Designing a minibinder for the probable cyclase otaY

The target is the probable cyclase otaY from Aspergillus niger.

Target sequence: MDLKSRAETFLTTIVNRRETASIEHYLHPDAQFKHNDLPSMSTAELLAFWPQVLDESPDFRVQILATIAEGLRVWVYSRVEGRLGKGVMDDVHMLEFDGNGLLIRSRGIQREVVEEMEK

Starting binder sequence: SPGVDYFEPRRLAFLYIVRNPGASDDEFFDAVYAIVREAVDDRDEARRIARYVADATLFHLRRQARERQ

Here is the predicted structure of the unmutated complex.
């Protein structure tokens, strides 16, 4: 499986399939996960936090729109829906892998897409 | 409430408590309230949201601790 497919599978597994425990094997134990301007989470912190996200957002869903890879880095552009208190969002995740295919760093940038007719 | 984003307050609250495990429940609530007030002007609404976020954070952490047992 190439890194583009690996990155897409990671994102859809933890969001669409809601399987946090099944992805632990793919994560470097020292990884850092950053969201917007918030402090990074470690692997252990992310795995402990993510079930709360899923429980509070039962309709949370990601749709992959585009994926670009260069070396060990993959950028995934997606559409995000179902976050509690949020409309549709644009999301870009940069996922960086080590030489063994373990995720060692990510940066997610999300913002709400506010369309004029949604009023 | 429309427009209130609970994801970021929950992420910040989670990080606060796991990195400050000695914080009392009152200290934790005060930290969460401060986080929520950055996005919510109405004090009563901010207090309700902070109570919800703080309680939900503790509930999930305590559930996970029992499951690890």
């Amino acid at each position: 499986m190439d890194l583009k497919s690996r990155a897409e599978t990671f994102l859809t597994t933890i969001v669409n399939r809601r399987e946090t425990a099944s992805i632990e094997h793919y994560l470097h134990p020292d990884a850092q996960f950053k969201h917007n301007d918030l402090p990074s989470m470690s692997t252990a912190e992310l795995l402990a936090f993510w079930p709360q996200v899923l429980d509070e957002s039962p309709d949370f869903r990601v749709q992959i729109l585009a994926t670009i890879a260069e070396g060990l880095r993959v950028w995934v552009y997606s559409r995000v829906e179902g976050r509690l208190g949020k409309g549709v969002m644009d999301d870009v995740h940069m996922l960086e892998f080590d030489g063994n295919g373990l995720l060692i760093r990510s940066r997610g940038i999300q913002r709400e897409v506010v369309e004029e007719m949604e009023k | 409430s429309p427009g209130v984003d609970y994801f970021e307050p929950r992420r910040l609250a989670f990080l606060y408590i796991v990195r400050n495990p000695g914080a009392s429940d009152d200290e934790f609530f005060d930290a969460v309230y401060a986080i929520v007030r950055e996005a919510v002007d109405d004090r009563d609404e901010a207090r309700r949201i902070a109570r919800y976020v703080a309680d939900a954070t503790l509930f999930h952490l305590r559930r996970q601790a029992r499951e690890r047992q």

All structures and binding outcomes here are computational estimates, and none has been measured.

Is the binder substitution R63->D affinity-enhancing, affinity-reducing or neutral? Prediction: strongly affinity-reducing. R63, on the binder's third helix, forms a salt bridge with target D55. With aspartate there, the binder has no reliable modelled placement, plausibly because attraction gives way to repulsion between two acids. The starting design remains the current lead.

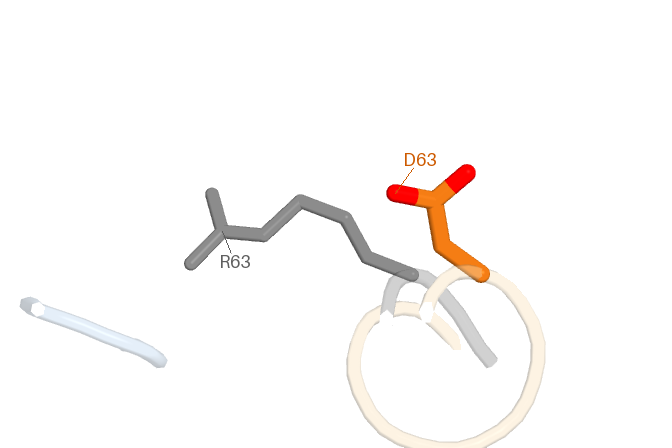
R63->D, with the old binder laid onto the new pose, the old side chain gray and the new one orange; target residues, blue in close-ups, are too distant to appear. Only one of the repeated predictions is pictured each time, with dashes for its possible hydrogen bonds; only those that persist from model to model count as bonds in the text.

Is the R11->Y variant expected to keep, gain or lose binding? Prediction: likely to lose binding. R11, on the binder's first helix, hydrogen-bonds to the backbone of target F33 and lies against H35, L38, M41 and F49. The variant's position on the target is uncertain, suggesting that the ring alone does not replace those interactions. The current lead stands.

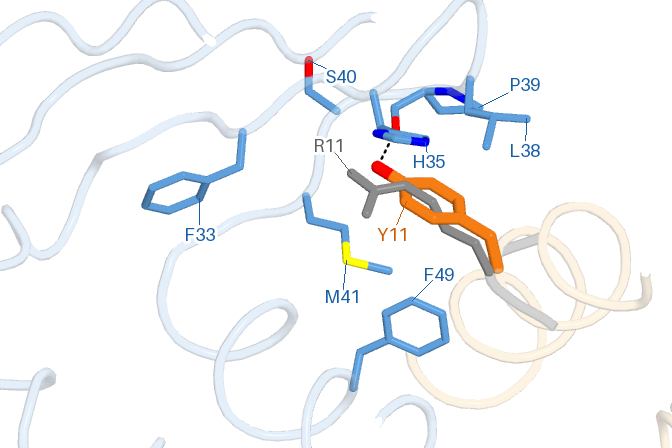
R11->Y beside target F33, H35, L38, P39, S40, M41 and F49.

True or false: A56->S with T57->S makes a weaker binder? Prediction: true, much weaker. Both original residues sit on the third helix and only graze target Q52, with binder A56 also brushing target E56. Such light contacts do not explain why the variant finds no convincing fit, though two serines may destabilize the helix. Neither is kept.

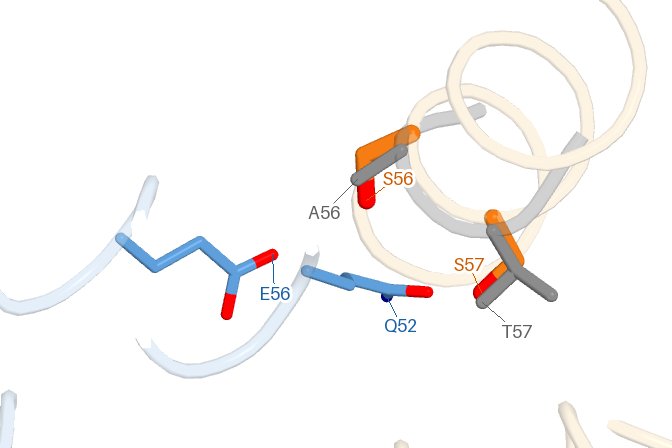
A56->S and T57->S near target Q52 and E56.

Do F7->N, A56->L, H60->W and R63->K together bring stronger binding than the current lead's? Prediction: no, binding weakens greatly. Binder F7 nestles among target H35, F49, W50, V53 and R83. Binder H60 rests against target Q52 and D55, and binder R63 pairs with that same aspartate. The variant has no dependable placement and is dropped. Losing the nonpolar ring of F7 is a plausible cause, but this step cannot separate the four substitutions.

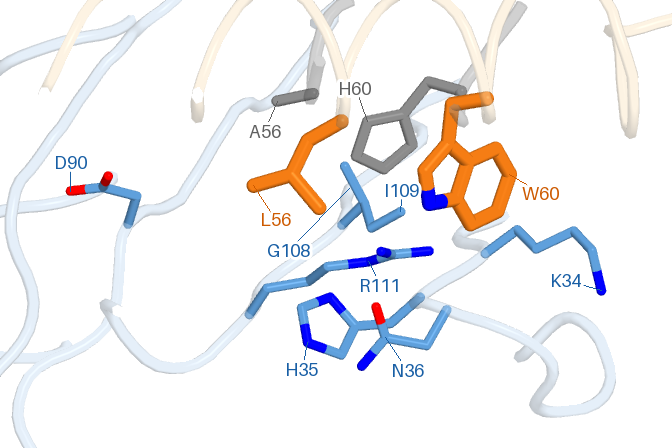
H60->W and A56->L, with the old binder laid onto the new pose, near target K34, H35, N36, D90 and R111.

How would you classify the effect of E8->A with R11->Y on affinity? Prediction: strongly enhancing. On the first helix, E8 hydrogen-bonds to target N36 and leans on L38, which alanine merely brushes. Binder Y11 lies against target L38, P39, M41 and F49, and hydrogen-bonds to the backbone of P39 where arginine reaches F33.

Since R11->Y alone does worse, E8->A makes the difference in this pairing, perhaps by letting the helix settle so that the ring fits the nonpolar patch. Whether alanine would help alone is unknown. The pair becomes part of the current lead.

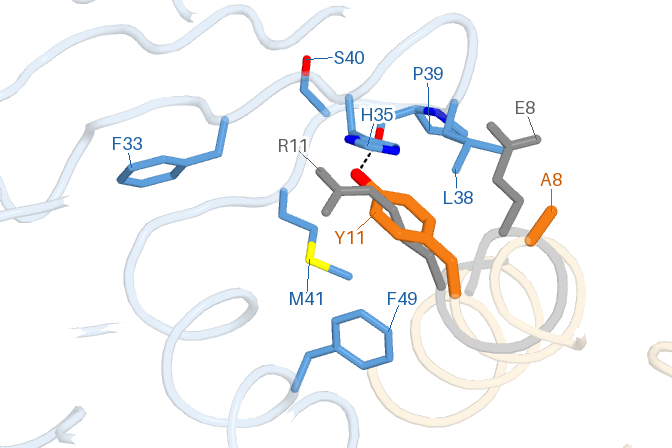
R11->Y and E8->A with target F33, H35, L38, P39, M41 and F49.

Should we expect R10->F to keep, gain or lose binding? Prediction: likely to lose a great deal. R10, on the binder's first helix, lies along target E56 and forms a salt bridge with it. Phenylalanine cannot pair with a charge, which may be why no trustworthy complex emerges. Arginine stays.

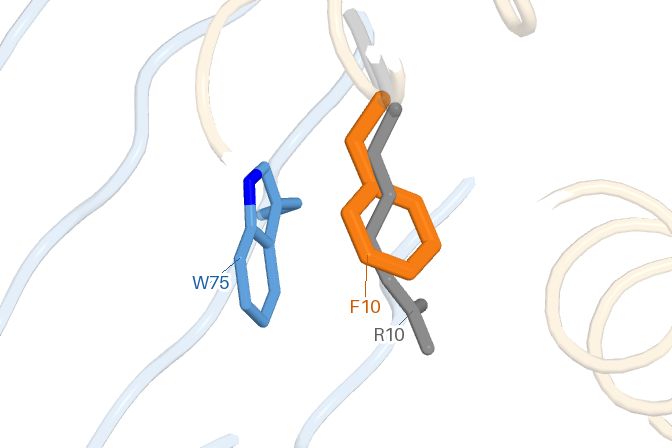
R10->F, with the old binder laid onto the new pose, near target W75.

True or false: combining F7->H, Y11->W, F14->Y and Q64->V weakens binding? Prediction: true, by a wide margin. Binder H7 keeps the contacts with target H35, F49, V53 and R83, while binder W11 spreads farther, reaching target F33, K34, H35 and L46. Binder Y14 gains a hydrogen bond to the backbone of target E45 but leaves A48. Binder V64 cannot make glutamine's hydrogen bond to the backbone of target A48, and binder D5 loses its salt bridge with target R83.

The lost bonds, or more polar rings on a nonpolar surface, may outweigh the added contacts, but no single substitution can be blamed. All four are discarded.

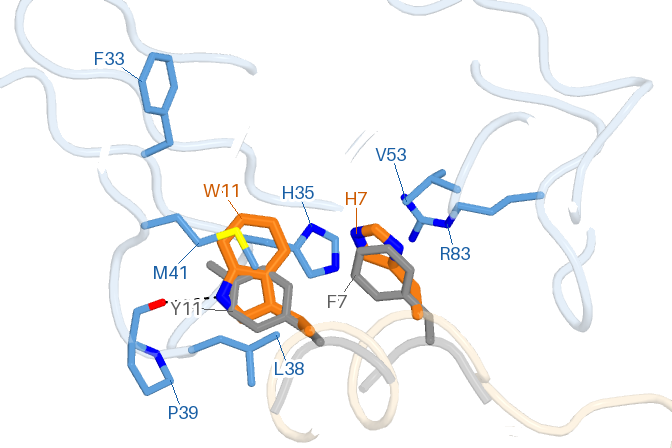
Y11->W and F7->H among target F33, H35, L38, P39, M41, V53 and R83.

Does the set A8->D, F14->H, S24->T and R48->E bind more strongly than the current lead? Prediction: no, far more weakly. Binder D8 gains a salt bridge with target R83 as binder D5 loses its own. Binder H14 still meets target A48 and F49, hydrogen-bonding to the latter's backbone, but gives up M41 and E45. Binder F7 also parts from target H35 and F49, while binder positions 24 and 48 make no lasting target contact. Disruption of the nonpolar center is a reasonable inference, and the current lead is unchanged.

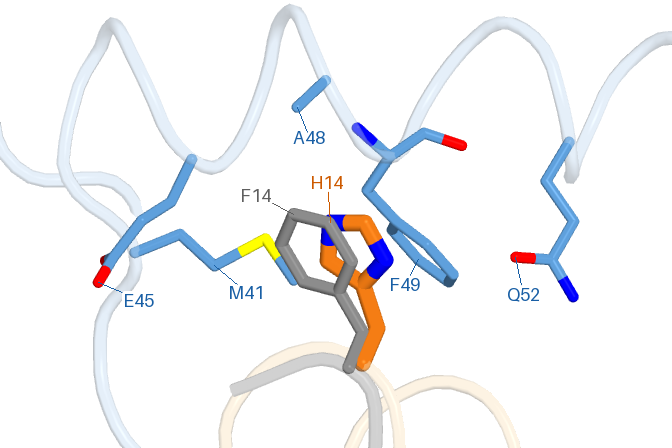
F14->H with target M41, E45, A48, F49 and Q52.

Does V18->T enhance affinity, reduce it or leave it alone? Prediction: it enhances affinity slightly. Valine on the first helix rests against target E45, whereas threonine hardly reaches it. Elsewhere, binder F7 gains contact with target L84, and binder R10 and H60 gain hydrogen bonds to target Q52 and E56 respectively, though R10 lies less snugly against E56. The benefit may therefore come from a small shift across the interface. T18 joins the current lead.

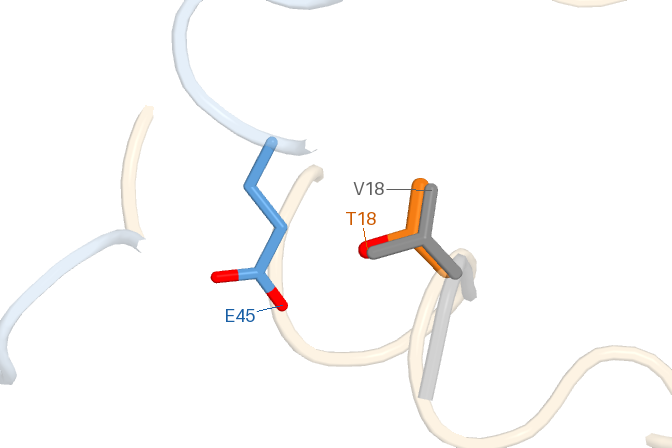
V18->T next to target E45.

Will A56->V keep, gain or lose binding? Prediction: likely to gain. Alanine on the third helix only skims target E56, while the larger valine sits firmly against it, and binder Q64 adds a hydrogen bond to target Q52. Valine probably fills a small gap. The earlier serine and leucine came with other substitutions, so they set no clear size limit. V56 is carried forward.

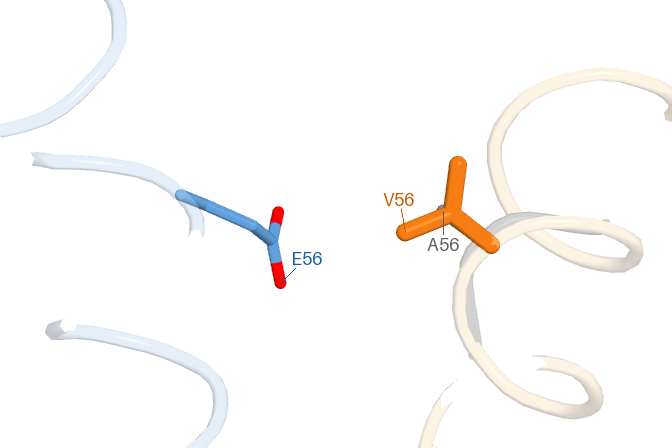
Binder A56->V next to target E56.

True or false: Y11->I makes a weaker binder? Prediction: false; binding barely shifts. Isoleucine retains target L38, M41 and F49 and adds H35, while giving up P39 and the hydrogen bond to its backbone. This suggests that covering the nonpolar patch matters more here than an aromatic ring or that bond. The current lead keeps Y11.

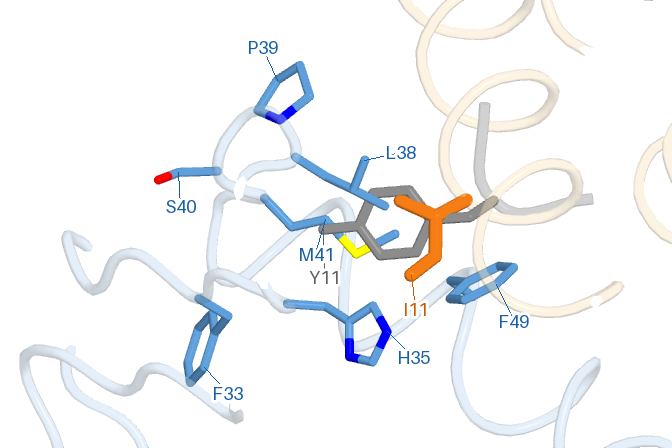
Y11->I among target F33, H35, L38, P39, M41 and F49.

Do P9->L, S24->T, A39->S and R48->E together strengthen binding? Prediction: yes, stronger binding results. These binder positions lie in the first helix, a loop, the second helix and the third helix respectively, and none touches the target consistently before or after. Elsewhere, binder Y6 gains a hydrogen bond to target E56 and binder Y11 reaches target H35, while some contact with target K86 and D55 is lost.

The contacts offer no direct explanation. Replacing proline may steady the first helix, but this step does not isolate that change. All four enter the current lead.

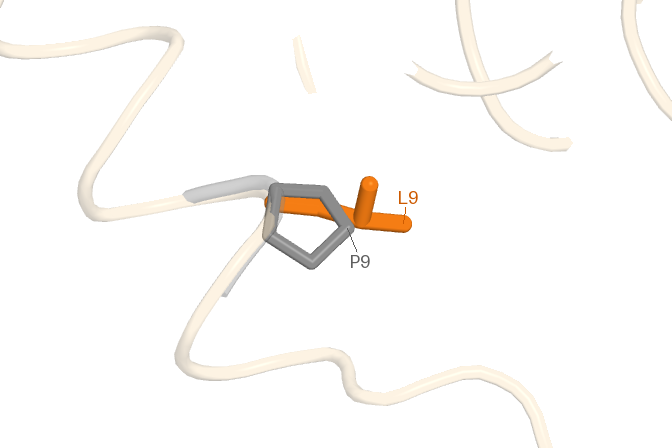
P9->L, with no target residue near enough to be drawn.

Is V32->A best classed as affinity-enhancing, affinity-reducing or neutral? Prediction: neutral. Neither side chain at this second-helix position holds a contact with the target. Changes elsewhere appear to balance out, as when binder F7 trades target L84 for V53. The current lead retains V32.

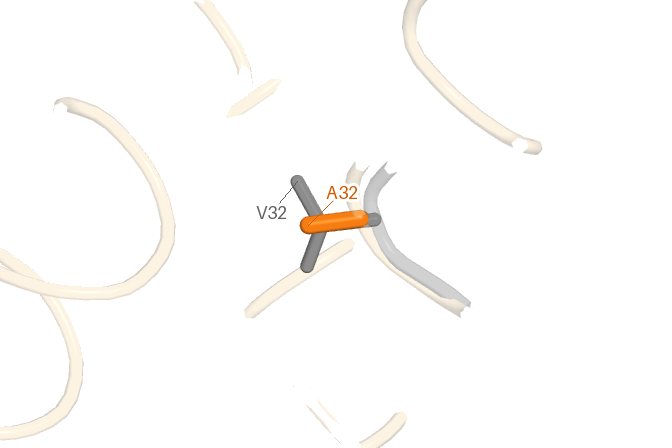
V32->A, with no target residue near enough to be drawn.

Is L15->I with H60->Q expected to keep, gain or lose binding? Prediction: likely to lose heavily. On the first helix, L15 spans target P39, M41 and E45, but isoleucine reaches only M41. On the third, Q60 still meets target Q52 but loses histidine's contact and hydrogen bond with target E56. Binder Y6 also lets go of target E56 and L84. Either substitution could be responsible, and neither is kept.

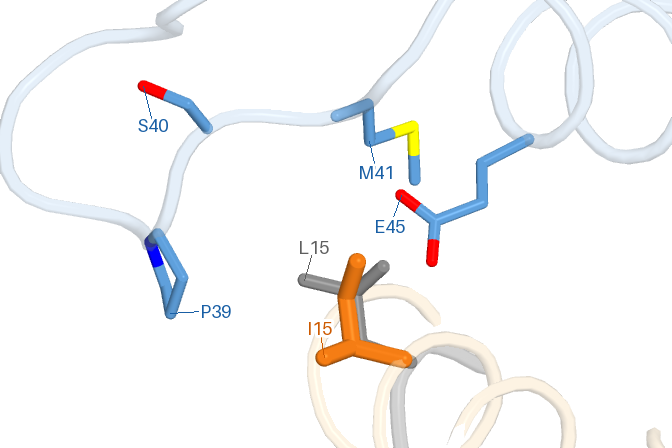
L15->I with target P39, S40, M41 and E45.

The best design overall carries E8->A, P9->L, R11->Y, V18->T, S24->T, A39->S, R48->E and A56->V. It is predicted to bind far better than the start, through a confidently modelled interface.

Final binder sequence: SPGVDYFALRYLAFLYITRNPGATDDEFFDAVYAIVRESVDDRDEAREIARYVADVTLFHLRRQARERQ

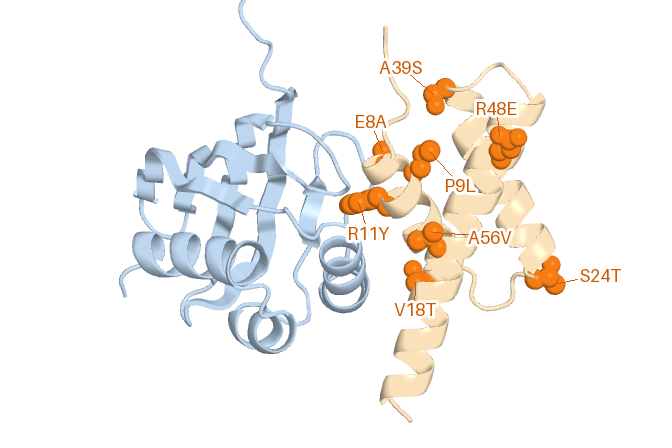
The final complex, with the target pale blue, the binder pale orange and side chains that differ from the start as orange spheres.

The predictions favor a first helix that covers target L38, P39, M41 and F49 with largely nonpolar side chains: phenylalanine at binder positions 7 and 14, leucine at 12 and 15, and tyrosine or isoleucine at 11, accompanied by a small alanine at 8. On the third helix, they prefer valine to alanine at binder position 56.

Around that center, they favor positive charges facing the target's acids, with binder R10, R19 and R63 pairing with target E56, E45 and D55 respectively. Hydrogen bonds complete the rim, from binder Y6 and H60 to target E56 and from binder Q64 to target A48 and Q52. The clearest things to avoid are an acid at binder position 63, phenylalanine at 10, and Y11 while E8 remains. More polar residues at 7 and 14, paired serines at 56 and 57, and I15 with Q60 are also disfavored, though that evidence comes only from combined substitutions.